The target was a LuxR-family two-component transcriptional regulator from Burkholderia.

Target sequence: MHKILLVDDHPIYLIALSTLLQQERIAENVAVAKDGESAWELYKTEQPDLMIVDLNLPTLSGVDFVKRVRVSDSHVRILVFSSARTEVMAGKIRAIGANGYVQKTEDISQMLNAVRATLSGFDCFPSAAGDPLSGSGRIAAALSPREITVLSYLVKGHSNQEIADLLHVSHKTVSTHKAHIFQKTGITNIVDLAEFARENLLFD

Starting binder sequence: SSEEDEELKREIEELERMIREFEEKNPDYDIDMRVEKGKLYLELSMNDFKGLFESEEFQKIKELAERIRRRLRRRQQ

Modelled complex:
């Protein structure tokens, strides 16, 4: 069982999530803070394994709280919950060092599964589909870092085996990344992929 | 040791294979894996966590990842 700090000023979510974390034996005790200032004090005294942080907090914003923790602690897991869904905010939350960004829903079991994934050692972020950039820019932003790397070699004319050798992975792994690139872009031929990459300034 | 290094290498290669197979069966899920400076990083990109922990394949990925992390921590000593 883990030590969890829940930082949220919404009483319904505080009660529901705390109850479920304890009932499911994920947490022995859940420390609760309703603003960023009390969250900082409890973080220091409780030394949690995971903090679940709402963005909209009185006194100290959730973003500023995460930044403050990350000045000196790169290890504690931080999962950010938000009532609003914005793709721009997910990028910011990743950049400041959070381990995840999840939309609050009325289905608390989905939120509980996000907590389980984070405690299991996965960073958890929404798919980049629907990024507010341009249409092709939105699709380009949906590609993972590994997919962008594979795409760069594809447009340079490297074969699957050459890419596999360059990346020190199997050719089957390259084929999986290619399939995801095709699925996300809707483009299945290399000439069109090269044009897509050029239009989105992905590479030289 | 050389044997420990080979076992770690095999475990990392197996994890990569299991992730690939999981993604083939579950195209809405992306798991990005990297190993840097003796740490295993895993990132899950998805919008729906329902049913994730009921997947036998995901449970196997989770268990192997933890085994790799334990081995990596021991090598840091």
């Amino acid at each position: 069982m883990h030590k969890i700090l829940l930082v949220d000023d919404h009483p319904i979510y505080l009660i529901a999530l705390s109850t479920l974390l304890q009932q499911e034996r994920i947490a022995e005790n859940v420390a609760v803070a309703k603003d960023g200032e009390s969250a900082w004090e409890l973080y220091k005294t409780e030394q949690p394994d995971l903090m679940i942080v709402d963005l909209n907090l009185p006194t100290l914003s959730g973003v500023d709280f995460v930044k403050r923790v990350r000045v000196s602690d790169s290890h504690v897991r931080i999962l950010v919950f938000s009532s609003a869904r914005t793709e721009v905010m997910a990028g910011k939350i990743r950049a400041i060092g959070a381990n995840g960004y999840v939309q609050k829903t009325e289905d608390i079991s989905q939120m509980l599964n996000a907590v389980r994934a984070t405690l299991s050692g996965f960073d958890c972020f929404p798919s980049a589909a629907g990024d507010p950039l341009s249409g092709s820019g939105r699709i380009a932003a949906a590609l993972s870092p590994r997919e962008i790397t594979v795409l760069s070699y594809l447009v340079k004319g490297h074969s699957n085996q050459e890419i596999a050798d360059l990346l020190h992975v199997s050719h089957k792994t390259v084929s999986t990344h290619k399939a995801h690139i095709f699925q996300k872009t809707g483009i299945t031929n290399i000439v069109d992929l090269a044009e897509f990459a050029r239009e989105n300034l992905l590479f030289d | 040791s050389s044997e420990e290094d080979e076992e770690l290498k095999r475990e990392i290669e197996e994890l990569e294979r299991m992730i690939r197979e999981f993604e083939e069966k579950n195209p809405d899920y992306d798991i990005d894996m990297r190993v840097e400076k003796g740490k295993l990083y895993l990132e899950l990109s998805m919008n729906d966590f329902k049913g994730l922990f009921e997947s036998e394949e995901f449970q196997k990925i989770k268990e192997l990842a933890e085994r790799i992390r334990r081995r990596l921590r021991r090598r840091q000593q």

All structures and binding outcomes described here were predicted by computation, not measured.

## Mutant 1

E16A/E24F/E43D/R69W was predicted to weaken binding greatly relative to the starting design. In the binder's first helix, A16 lost contact with target V169, while F24 reached target R146 and T149. D43, in the second strand, kept the salt bridge to target R94, and W69, in the second helix, gave up a hydrogen bond to the target's G121 backbone. The binder shifted, and its L44 and M46 lost their backbone hydrogen bonds to target F125. This loss of strand pairing probably outweighed the new contacts.

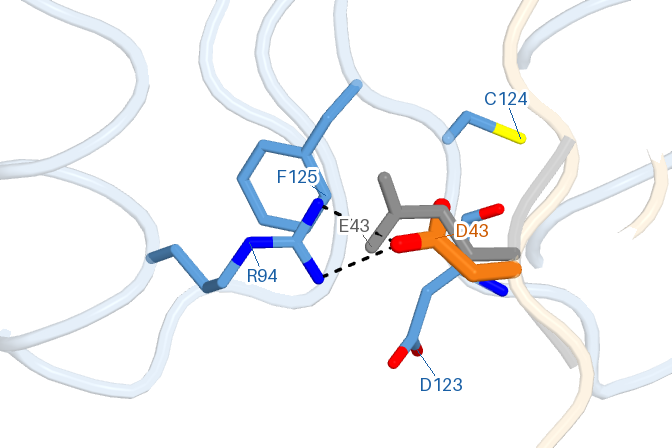
E43D near target R94, D123 and F125, with the old binder laid onto the new pose (old side chain gray, new one orange, target residues blue). The close-ups each come from a single predicted structure, whose polar contacts are dashed; the text follows the consensus of the predictions, so the two can differ.

## Mutant 2

With D30H/F58I, predicted affinity was much lower. In the binder's first strand, H30 lost the aspartate's salt bridge to target K184. In the second helix, I58 no longer reached target F122, which the larger aromatic ring had touched. Either loss could have contributed, and the starting design remained the running best.

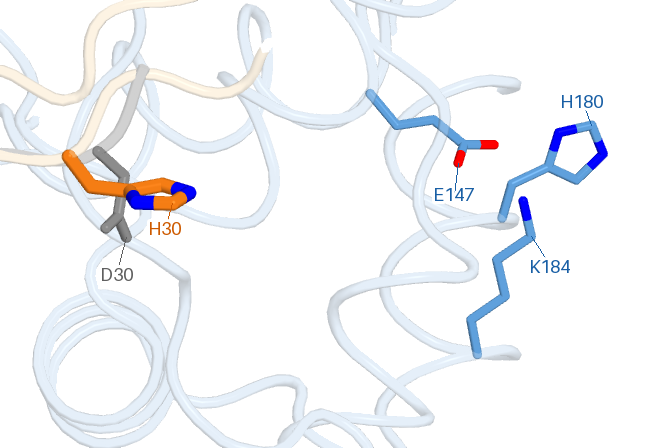
D30H with target E147, H180 and K184.

## Mutant 3

S45Y was computed to be favorable and became the running best. The serine, in the binder's second strand, had only grazed target F125. Tyrosine lay against target F125, S127, S144 and P145 and formed a hydrogen bond with R94. A ring with a polar tip seemed to suit this partly aromatic, partly polar surface.

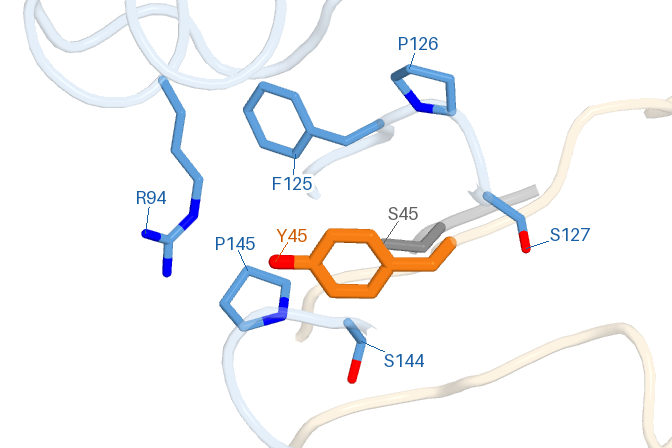
S45Y among target R94, F125, S127, S144 and P145.

## Mutant 4

Y29W/F53L was far less likely to bind, by the model, than the running best. Both positions lay in binder loops. Y29 had only brushed target H180, and tryptophan found no lasting partner. F53 had covered target N113, R116 and A117, whereas leucine reached only R116, so reduced coverage of that helix was the likelier cause.

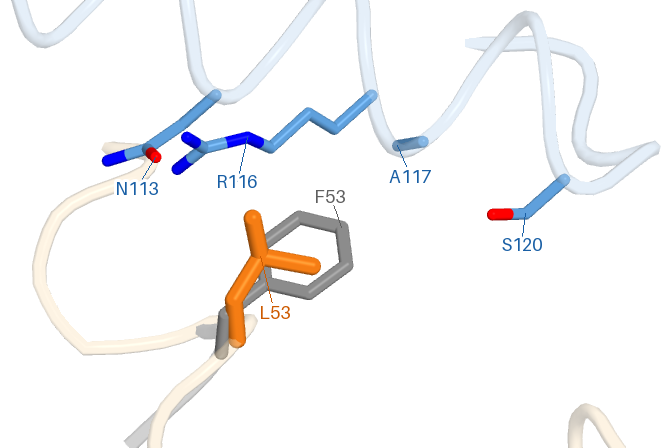
F53L beside target N113, R116 and A117.

## Mutant 5

D30E/Y45S lowered predicted affinity. Binder E30 preserved the aspartate's interactions with target H180 and K184. The return to serine at 45 removed the hydrogen bond to target R94 and most of the ring's packing, consistent with the benefit of tyrosine seen in mutant 3.

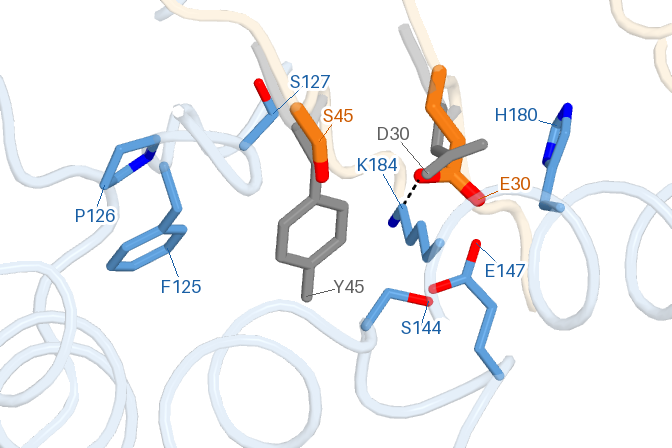
D30E/Y45S with target F125, S127, S144, H180 and K184.

## Mutant 6

E16Q/M46A was predicted to strengthen binding, and both substitutions were carried forward. In the binder's first helix, Q16 lost the glutamate's hydrogen bonds to target S170 and T173. In the second strand, A46 kept the backbone hydrogen bond to target F125, which needed no long side chain. An unfavorable approach of binder D30 to target E147 disappeared, but the contacts did not clearly explain the gain.

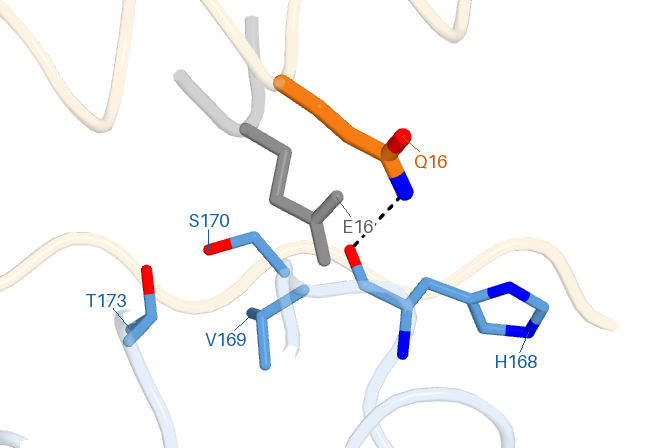
E16Q near target V169, S170 and T173.

## Mutant 7

The model found L44I/K62Y unfavorable. I44 maintained strand pairing with target D123 and F125 and still touched F122, but lost C124. In the binder's second helix, Y62 added target F122 to its contact with S120, while binder I31 lost F122. Isoleucine branches closer to the backbone than leucine and may have fitted less well, though its effect was not isolated.

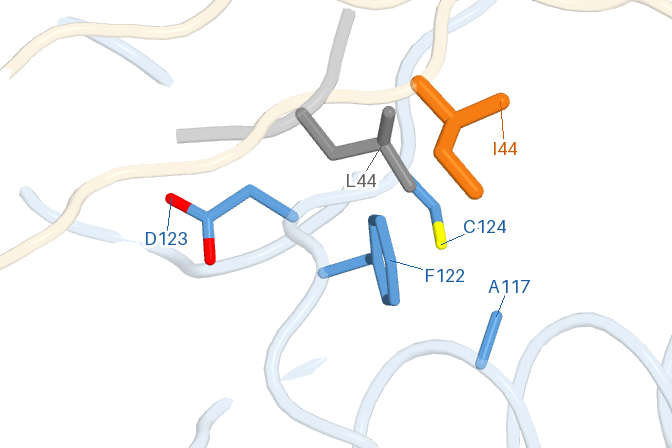
L44I with target A117, F122, D123 and C124.

## Mutant 8

L44R/F53W made binding much less likely, by the model. The binder could not be placed with confidence, so no new contacts could be read. Arginine put a charge where leucine had met nonpolar target F122 and C124, and tryptophan added bulk where F53 had fitted against the target helix. Either might have disrupted the interface.

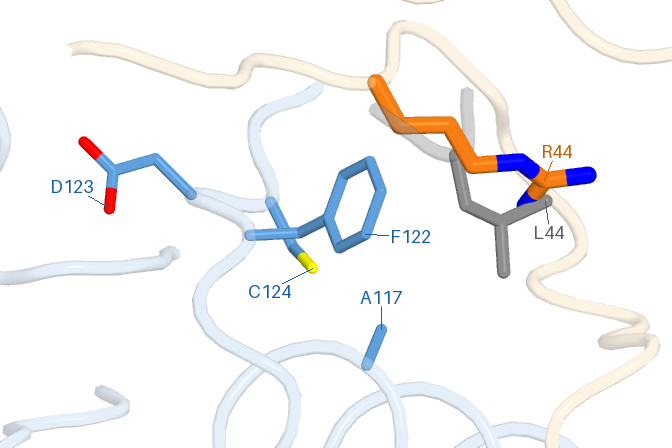
L44R with target A117, F122, D123 and C124.

## Mutant 9

Predicted affinity was higher for R20E/D30E/E43T/F49Y, which became the running best. Binder positions 20 and 30 had no stable target contact before or after. T43 traded a salt bridge with target R94 for a hydrogen bond and removed a negative charge beside target D123. Loop residue Y49 retained the phenylalanine's contacts with target V102, Q110, N113, A114 and C124, and added a hydrogen bond from its backbone to Q110. Charge relief and better loop anchoring were both plausible reasons, but neither was tested alone.

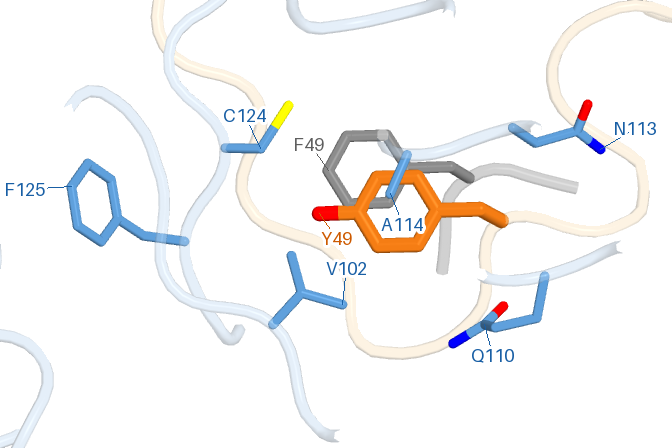
F49Y among target V102, Q110, N113, A114 and C124.

## Mutant 10

E30Q/I31M/D48V/F53L was predicted to weaken binding. Binder Q30 stayed out of contact, M31 still touched target F122, and loop residue V48, like the aspartate, only skimmed target Q110. L53 again lost target N113 and A117, reinforcing the case for phenylalanine. Binder L44 also lost its side-chain packing, and K50 its salt bridge.

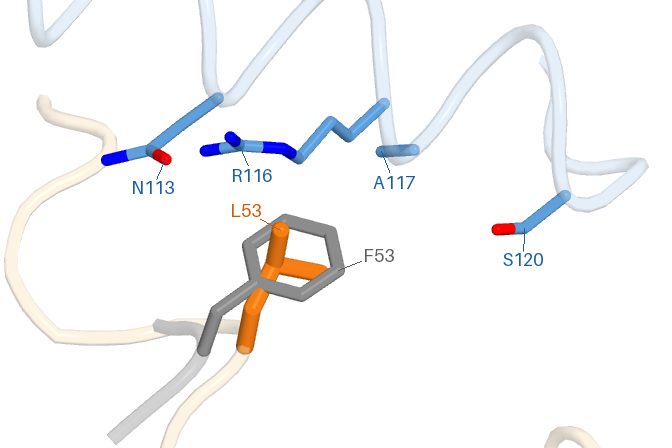
F53L next to target N113, R116 and A117.

## Mutant 11

E30Y/R34F/L42K/R69F was computed to be strongly unfavorable. The new first-strand aromatics, Y30 and F34, reached target H180 and R146, respectively. K42 kept its strand pairing but placed a charged side chain by target F122, and F69 lost the arginine's hydrogen bond to the target's G121 backbone. The binder shifted, suggesting that new peripheral contacts did not compensate for disturbing the central ones.

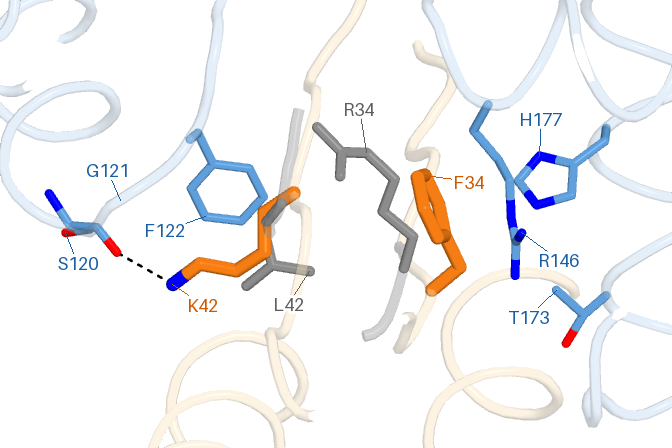
L42K/R34F with target S120, G121, F122 and R146.

## Mutant 12

I31L left predicted affinity about the same and was not kept. Either side chain in the binder's first strand reached target F122. Binder K62 gained contact with that ring, while L44 lost F122 and C124, so the rearrangements may have balanced out.

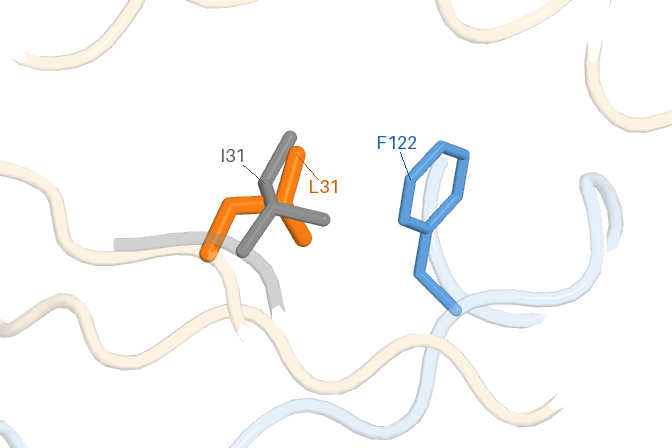
I31L against target F122.

## Mutant 13

E30D/Y45F/A46G/K50E was less likely to bind, by the model. Binder D30 made no lasting contact. F45, lacking a hydroxyl, lost the hydrogen bond to target R94 along with contact with S127. G46 kept its backbone bond, although glycine can destabilize a strand. In the loop, E50 replaced a salt bridge to target D107 with like-charge repulsion. Any of these last three changes could have contributed.

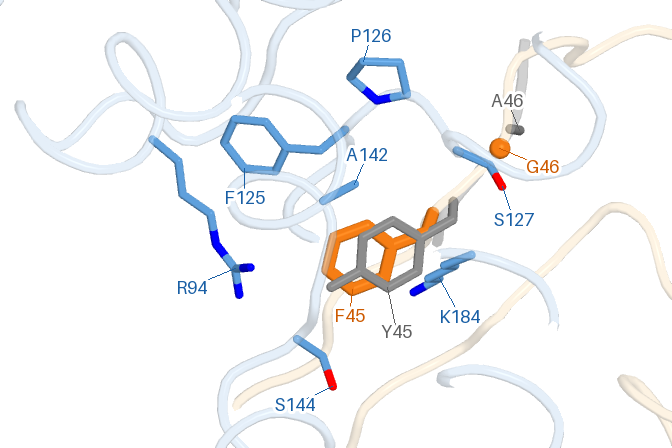
Y45F/A46G near target R94, F125 and S127.

## Mutant 14

D5R/Q16M/K50A/K62V was computed to be roughly neutral and was not adopted. In the binder's first helix, R5 made no stable contact and M16 only grazed target V169. V62 still touched target S120. A50 lost the salt bridge to target D107 but kept its backbone hydrogen bond to N113, suggesting that the charge pair was dispensable.

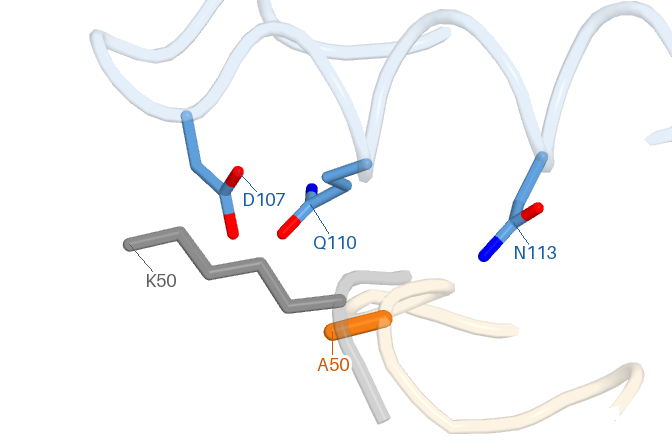
K50A with target D107, Q110 and N113.

## Mutant 15

K50A alone had little effect on predicted binding, and the running best stood. Here the binder's alanine lost both the salt bridge to target D107 and the backbone bond to N113. Lysine thus appeared to contribute little. If position 50 mattered in mutant 13, the added negative charge was the more likely problem.

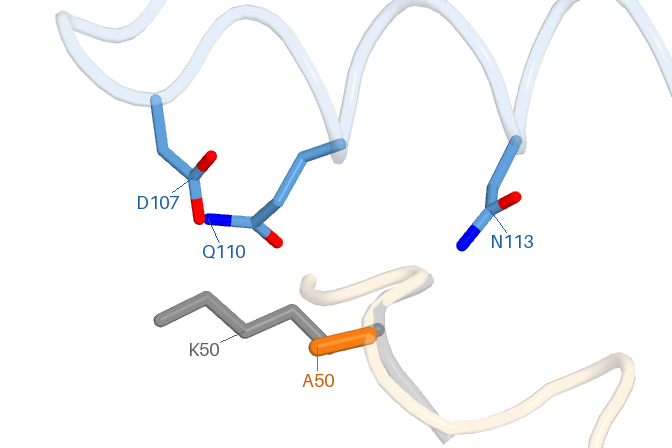
K50A beside target D107, Q110 and N113.

## Mutant 16

For Q16R, predicted affinity was essentially unchanged, so glutamine stayed. The arginine in the binder's first helix approached the like-charged target R146, while binder E24 gained a salt bridge to target K172. These effects may have offset each other.

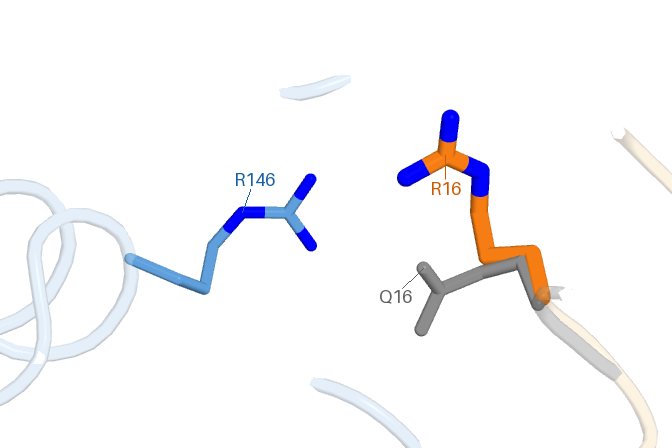
Q16R near target R146, with the old binder laid onto the new pose.

## What the predictions favored

The overall best was mutant 9, which carried E16Q/R20E/D30E/E43T/S45Y/M46A/F49Y relative to the start. It had a confidently modelled interface and was predicted to bind far more strongly than the starting design.

Final binder sequence: SSEEDEELKREIEELQRMIEEFEEKNPDYEIDMRVEKGKLYLTLYANDYKGLFESEEFQKIKELAERIRRRLRRRQQ

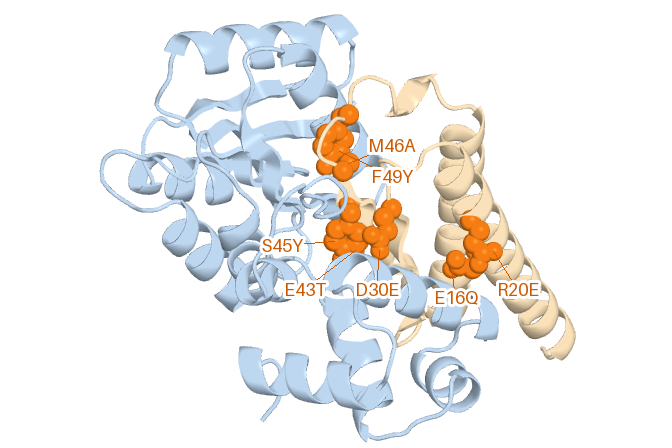
The final complex, with the target pale blue, the binder pale orange and side chains that differ from the start as orange spheres.

The predictions favored a binder strand, residues 42 to 46, paired through its backbone with target D123 and F125. Nonpolar binder residues I31, L42, L44 and F58 surrounded target F122, and R69 hydrogen-bonded to the target's G121 backbone. Tyrosine at binder position 45, covering target F125 and bonding to R94, was the only gain traced to a single substitution. The best design also had a neutral polar residue at 43, beside target D123, and aromatics at 49 and 53 against the target helix around N113 and A117. Binder positions 16 and 62 tolerated some variation, 31 accepted leucine and 50 accepted alanine.

The changes to avoid, each seen only in combination with others, were positive charges at binder positions 42 and 44, an acid at 50 facing target D107, smaller side chains at 45, 53 or 58, and aromatics at 69. Extra contacts at the edge did not improve predicted binding when the strand pairing or the packing around target F122 was disturbed.